# Substitutions in a nanobody against a sensor histidine kinase

The target is a sensor histidine kinase from Flavobacteriaceae.

Target sequence: MEIVFFRILQEFFSNTIKHAKANYLDIVVNYKSDGIFITAKDNGQGFDTEKDNNFTGIGLTNIKRRAELVNADVTIFSKRGQGTKLTITYKY

Starting nanobody, numbered sequentially along the chain: QVQLQESGGGLVQAGGSLRLSCAASGSISKYNIYTWYRQAPGKQREWVATMLSDGLRAYASSVEGRFTLSRDNAKNTVYLQMNSLKPEDTAVYYCNLLQALSAYWGQGTQVTVSS

Computed backbone of the complex, before any changes:
């Protein structure tokens, strides 16, 4: 399980490195009684989730596929100029 | 538990260089994320640079081109090479390790850049 979450975070970082003129990067992991909750956020260039049919689409597809392997939920929020936030929720 | 110890800080003239080290005391898994932060007096902590265990590196725009991350896997140590230092780089520099989703922090090392 930890390996899957780490690989999702690796993909997020890869996108940040390739596209971010960011000066903010934060990852928080919370182990709670009912699950594991992970947030990763940058303030890089971002992308438009509604208009970009092929934003790092391979990367996003890989993130969603990896989350499905362990029944975890992934939410990605991003807009151009506002950076990207990834949320992973795994309920026990 | 992993303990982190930063070293290599000090007083340097503007335009000079320093190399910071972040040494981990315990066994380190292959799923590591090393981050350097800095905090100047009266300011919030600022992200500086991040390195993944696979070698990918990211830098804040304020230091890109001047600072370089590297590491020695045999010593479980990450290095921050700081070149062309400016008075604005004056801060306590902290190393952070995310290992197997657990976060660890060092005590910090002071860097002072005089004009």
């Amino acid at each position: 399980m930890e390996i899957v979450f780490f690989r999702i975070l690796q993909e997020f970082f890869s996108n940040t490195i390739k596209h971010a003129k960011a000066n903010y990067l934060d990852i928080v992991v919370n182990y709670k009684s009912d699950g594991i909750f992970i947030t990763a956020k940058d303030n890089g260039q971002g992308f438009d989730t509604e208009k970009d049919n092929n934003f790092t689409g391979i990367g996003l597809t890989n993130i969603k596929r990896r989350a499905e392997l362990v029944n975890a939920d992934v939410t990605i929020f991003s807009k151009r100029g506002q950076g990207t936030k990834l949320t992973i929720t795994y309920k026990y | 538990q992993v303990q982190l110890q930063e070293s290599g800080g000090g007083l340097v003239q503007a335009g000079g260089s320093l190399r910071l080290s972040c040494a981990a005391s315990g066994s380190i898994s292959k799923y590591n994320i090393y981050t350097w932060y800095r905090q100047a007096p009266g300011k919030q902590r600022e992200w500086v640079a991040t390195m993944l265990s696979d070698g990918l590196r990211a830098y804040a725009s304020s230091v890109e081109g001047r600072f370089t991350l590297s590491r020695d896997n045999a010593k479980n140590t990450v290095y921050l090479q700081m070149n062309s230092l400016k008075p604005e780089d004056t801060a306590v520099y902290y190393c952070n390790l995310l290992q197997a989703l657990s976060a660890y922090w060092g005590q910090g090392t002071q860097v002072t850049v005089s004009s």

All structures and binding outcomes here are computed predictions, with no experiment behind them.

## Candidate 1

Y59E/L101Y alters CDR2 and CDR3 of the starting nanobody, our first working design, whose placement is too uncertain to assign contacts. Under these substitutions, predicted binding is worse. The candidate has no reliable pose either, so contacts cannot explain the decline, and neither change is kept.

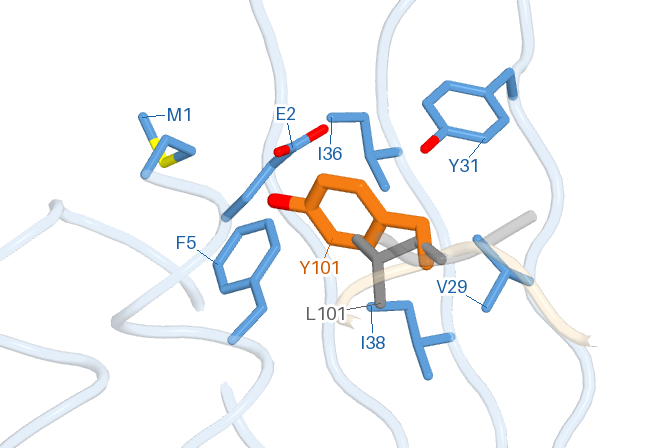
L101Y is shown with the old side chain in gray, the new in orange, and target residues, including F5, V29 and Y31, in blue. Dashes in these pictures mark polar contacts in a single prediction; some don't hold up in repeat predictions, and the text doesn't count them.

## Candidate 2

N32D/L101P adds an acid to CDR1 and a proline to CDR3, replacing residues with no known partners. The predicted effect on binding, judged against the working design, is a reduction. Proline may constrain the loop unfavorably, but placement remains too uncertain to tell. Both are dropped.

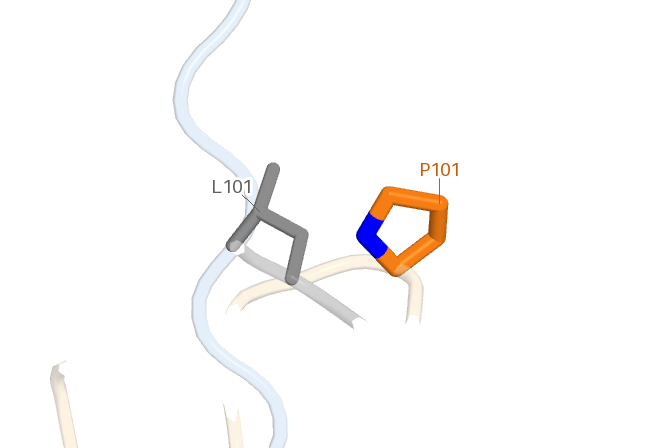
L101P is shown with the old binder laid onto the new pose and no target residue close enough to draw.

## Candidate 3

Y31K/T50A trades a CDR1 ring for a positive charge and shortens a CDR2 side chain, again without established contacts. For this binder, modelled association is disfavored relative to the working design. No dependable pose emerges to suggest why, and the starting sequence stays.

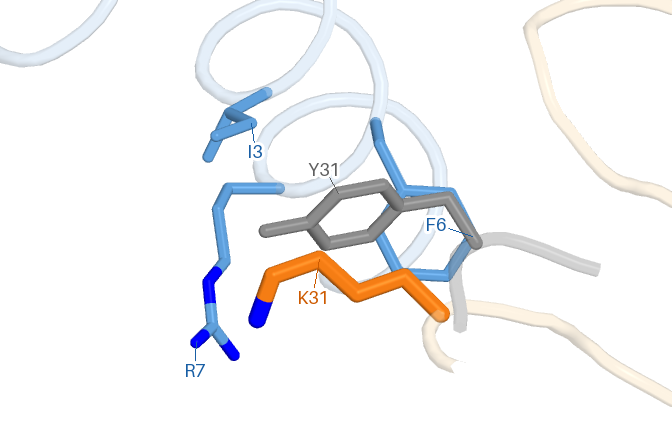
Y31K appears beside target I3, F6 and R7.

## Candidate 4

S102R replaces a small CDR3 serine, whose partners are unknown, with a long, positively charged arginine. Under S102R, predicted binding is better, and this becomes the working design. The nanobody now has a credible pose, yet R102 only grazes target Y31. That contact hardly explains the gain, which may come indirectly through the loop's shape.

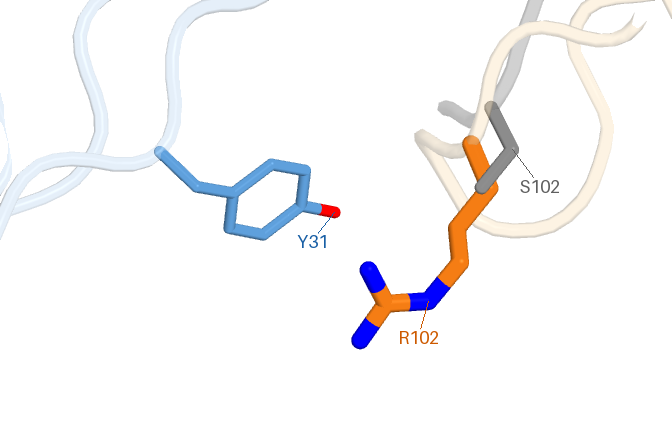
S102R appears beside target Y31.

## Candidate 5

L52E/L101T replaces two binder leucines. L52 in CDR2 rests on target Q10 and F13. L101 nestles among target E2, F5, V29, Y31 and I38, with a backbone hydrogen bond to that tyrosine. The predicted effect on binding is a large reduction. The pose becomes unreliable, plausibly because polar side chains suit these largely hydrophobic surfaces poorly. Both leucines stay.

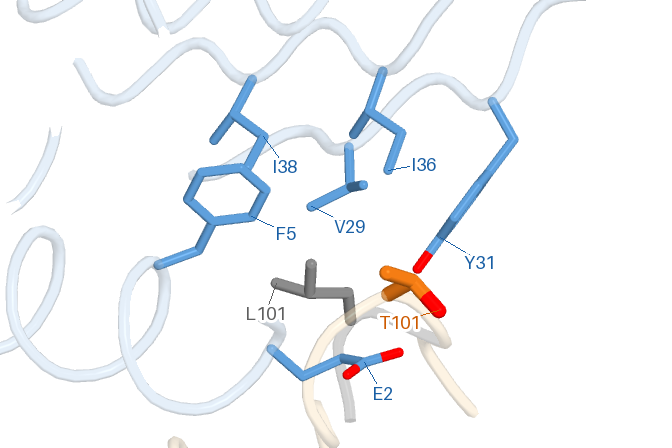
L101T, laid onto the earlier design's pose, is shown near target F5, V29, Y31 and I38.

## Candidate 6

I33Y/L101T pairs the same CDR3 substitution with a change to CDR1's I33, which lies against target F6 and L9. Modelled association is strongly disfavored relative to the working design, and the pair is discarded. No trustworthy pose remains. Suspicion falls on the recurring L101T, although it is never tested alone.

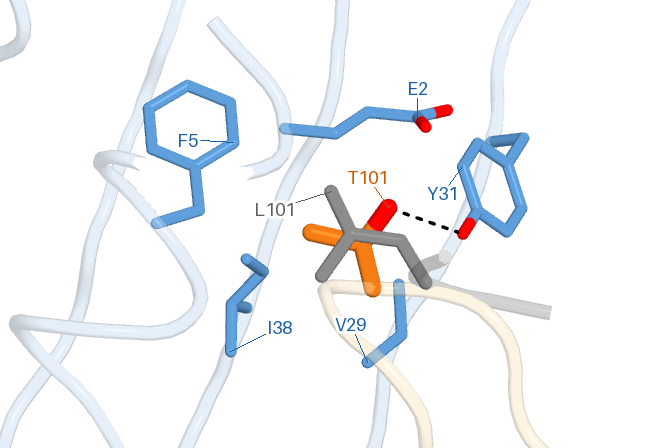
L101T appears among target E2, F5, V29, Y31 and I38.

## Candidate 7

T50S/L52F changes two CDR2 residues that lean on target F13, with L52 also meeting target Q10. Under this pair, predicted binding is far worse, so the working design stands. Placement becomes uncertain. Serine removes a methyl group and phenylalanine adds bulk, and either could spoil the fit around F13.

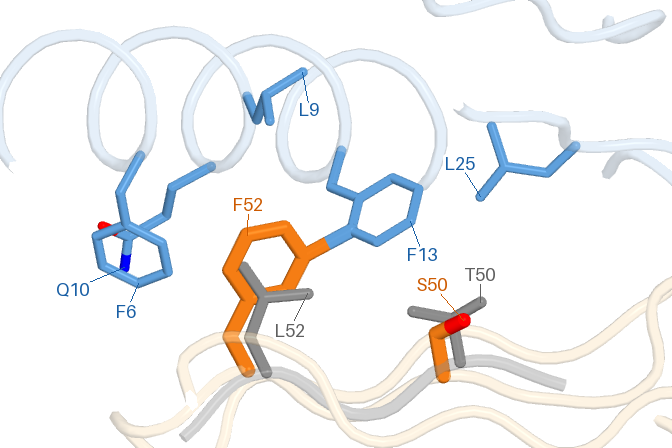
T50S/L52F is shown with target F6, L9, Q10, F13 and L25.

## Candidate 8

L52V/L98A shortens both the binder leucine on target Q10 and F13 and a CDR3 leucine that just reaches target L9, I27 and V29. The expected effect on binding is a steep reduction, and neither is retained. The pose is no longer dependable, perhaps because the smaller side chains bury too little hydrophobic surface.

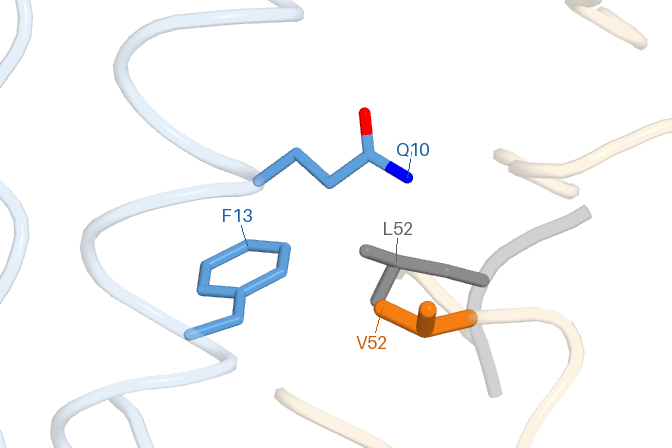
L52V appears beside target Q10 and F13.

## Candidate 9

I33M swaps the branched binder side chain on target F6 and L9 for a flexible, unbranched one. For this binder, predicted association is heavily disfavored, and isoleucine stays. This change alone leaves the pose unresolved. Since methionine is also hydrophobic, shape or rigidity probably matters here too.

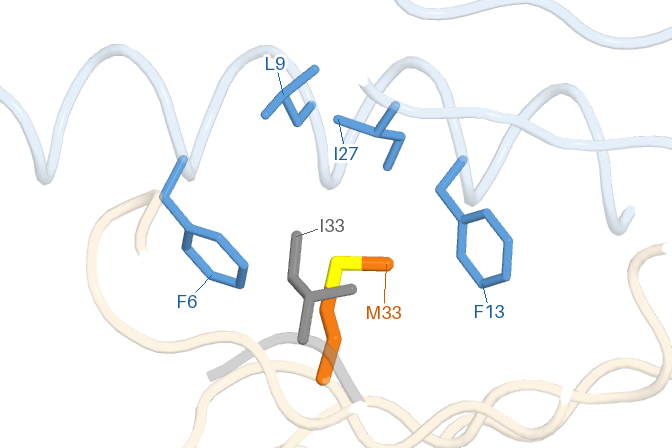
I33M is shown with target F6, L9, F13 and I27.

## Candidate 10

S53R/Y59A alters two CDR2 residues that brush target F6 and A22, respectively. Under these substitutions, predicted binding is essentially unaffected. Neither new residue holds a consistent contact, suggesting that the old side chains contribute little. The working design is unchanged.

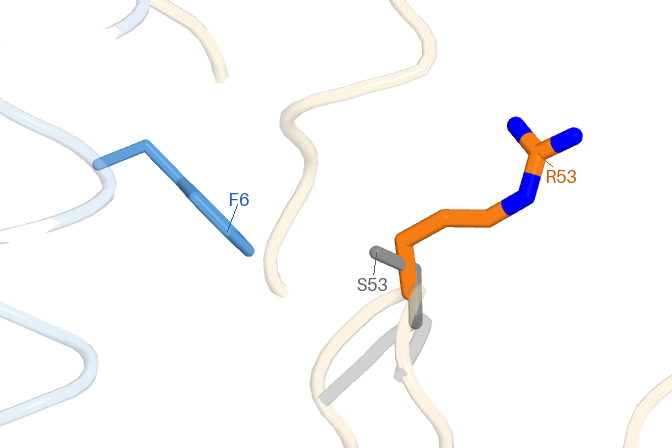
S53R appears beside target F6.

## Candidate 11

Y31L/I33F reshapes CDR1, where binder Y31 covers target I3 and F6, and I33 meets target F6 and L9. The predicted effect on binding is an improvement, and both join the working design.

L31 now lies on target F6 and R7, while F33 keeps its predecessor's partners and adds F13 and I27. Its rigid ring may help by bridging the target's helix and strand, though the two substitutions cannot be credited separately. Elsewhere, binder W47 gains target A22, binder L56 shifts from target I17 to K18, and binder Y37 loses a hydrogen bond to target D26.

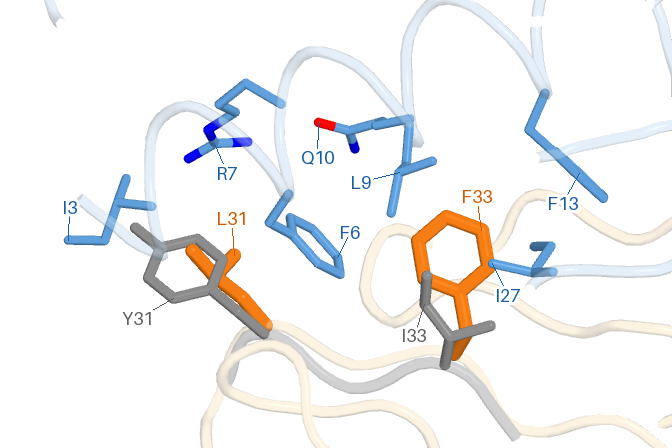
Y31L/I33F is shown with target residues including F6, R7, L9, F13 and I27.

## Candidate 12

L52F/L98E enlarges the binder residue on target Q10 and F13 and puts an acid where leucine skims target L9, I27 and V29. Modelled association is sharply disfavored relative to the working design, so both are dropped. No reliable pose survives. Burying a charge among hydrocarbons is likely costly, and F52 may also fit poorly.

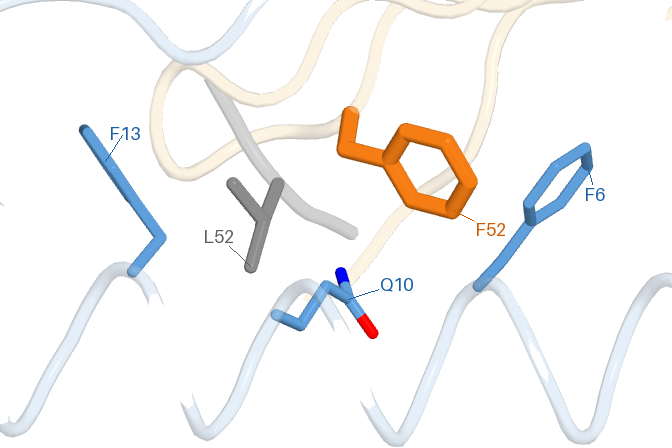
L52F appears with target F6, Q10 and F13.

## Candidate 13

S53A/L98F changes two lightly engaged binder residues, S53 beside target F6 and L98 beside target L9, I27 and V29. Under this pair, predicted binding is far better, and both are carried forward.

F98 packs against target F6, L9, I27 and V29, plausibly filling space that leucine leaves open. A53 settles on F6 and makes a backbone hydrogen bond to target Q10, so either substitution could drive the gain. Binder W47 adds a main-chain hydrogen bond with target N23, and binder L52 and A58 gain target S14 and I17, respectively. In exchange, binder T50 and A58 leave target F13, and L101 loses its hydrogen bond to target Y31.

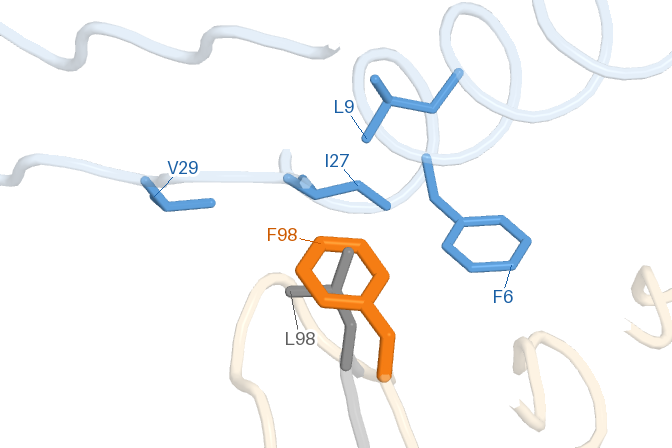
L98F appears among target F6, L9, I27 and V29.

## Candidate 14

L31E/F98V replaces the binder leucine on target F6 and R7 and the ring on target F6, L9, I27 and V29. The computed effect on binding is a large reduction, and the pair is rejected. The pose becomes uncertain. Glutamate could in principle pair with R7, but lost hydrophobic packing at one or both positions probably outweighs any such attraction.

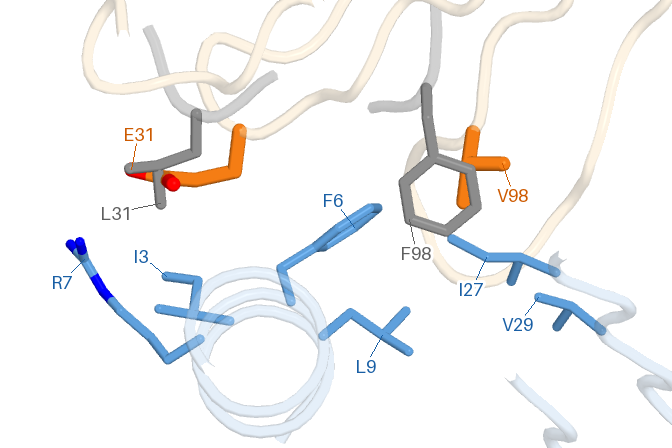
L31E/F98V is shown with target I3, F6, R7, L9, I27 and V29.

## Candidate 15

F33L/D54G removes the binder ring spanning target F6, L9, Q10, F13 and I27, along with a CDR2 aspartate that hydrogen bonds to Q10. Predicted association is strongly disfavored, leaving the working design in place. L33 retains only target F13, G54 has no lasting contact, and binder W47, L52 and F98 each lose an interaction. Reduced packing, the missing hydrogen bond or glycine's flexibility could be responsible.

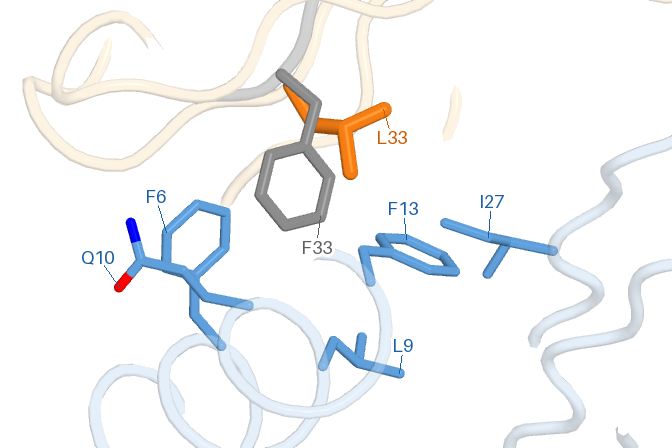
F33L appears among target F6, L9, Q10, F13 and I27.

## Candidate 16

L31F/L56F puts rings in place of binder L31, on target F6 and R7, and CDR2's L56, which grazes target S14. Under these substitutions, expected binding is much worse, and both leucines remain. With no credible pose to inspect, crowding at either site is only a guess.

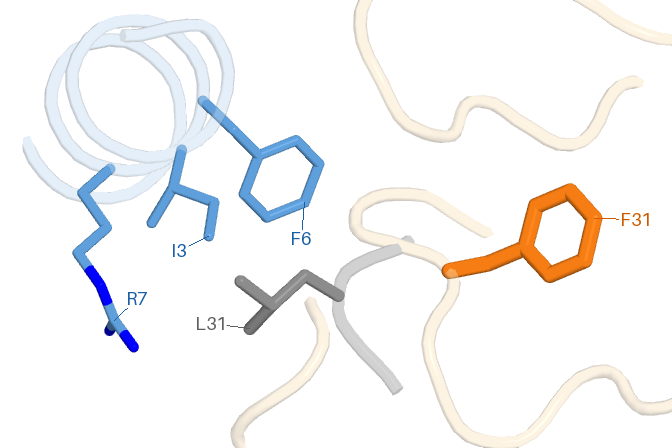
L31F, laid onto the earlier design's pose, is shown with target I3, F6 and R7.

## Candidate 17

L52Y introduces a hydroxyl-bearing ring where the binder's leucine rests on target F13 and S14. The predicted effect on binding is a large reduction, so leucine stays. Y52 keeps only F13, and neighboring A53 loses its packing on target F6 and its hydrogen bond to target Q10, although L101 regains its bond to target Y31. The larger side chain probably displaces CDR2 from the helix.

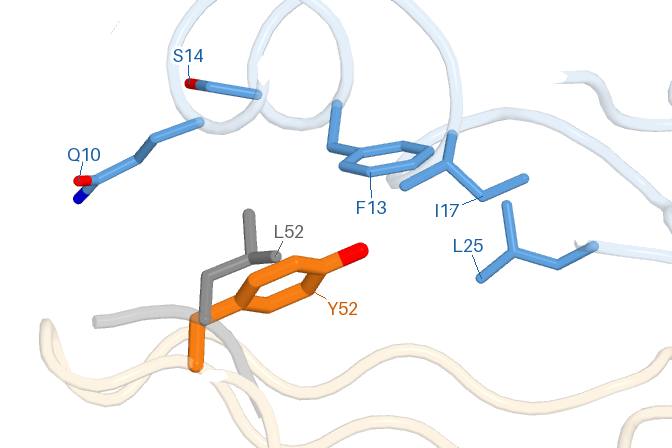
L52Y is shown with target Q10, F13, S14, I17 and L25.

## What this target wants from a binder

The best design is candidate 13, carrying Y31L/I33F/S53A/L98F/S102R. Its interface is confidently modelled, and its predicted binding is far better than the starting nanobody's.

Final sequence: QVQLQESGGGLVQAGGSLRLSCAASGSISKLNFYTWYRQAPGKQREWVATMLADGLRAYASSVEGRFTLSRDNAKNTVYLQMNSLKPEDTAVYYCNLFQALRAYWGQGTQVTVSS

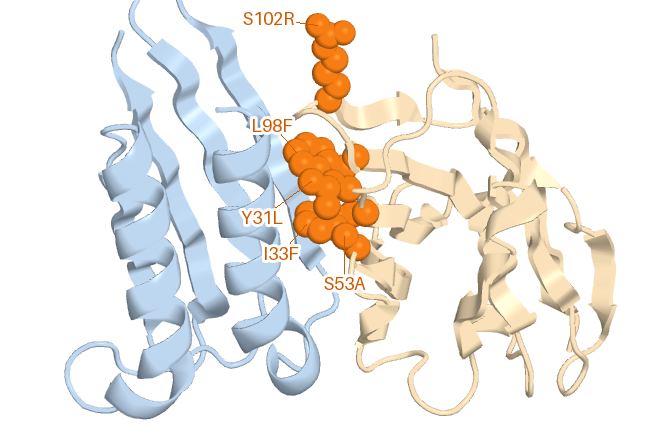
The final complex shows the target in pale blue and the binder in pale orange, with side chains that differ from the start as orange spheres.

The predictions favor closely fitted hydrophobic side chains over target F6, L9, F13, I27 and V29. Phenylalanines at binder positions 33 and 98 cover this patch, flanked by leucines at 31, 52 and 101. A small alanine at 53 and an aspartate at 54 supply hydrogen bonds to target Q10, and arginine at 102 is favored for reasons the contacts leave unclear.

The binder's framework also contributes in the model, though no substitution tests it. W47 lies along target residues 22 to 25, Y37 hydrogen bonds to the backbone of target L25, R45 forms a salt bridge with target D26, and S61 and S62 hydrogen bond to target N23.

The clearest changes to avoid are methionine at 33 and tyrosine at 52, each predicted to be very damaging alone. With less certainty, because they come in pairs, the predictions also disfavor charge or phenylalanine at 31, leucine at 33, the other replacements tried for L52 and L101, and small or acidic residues at 98.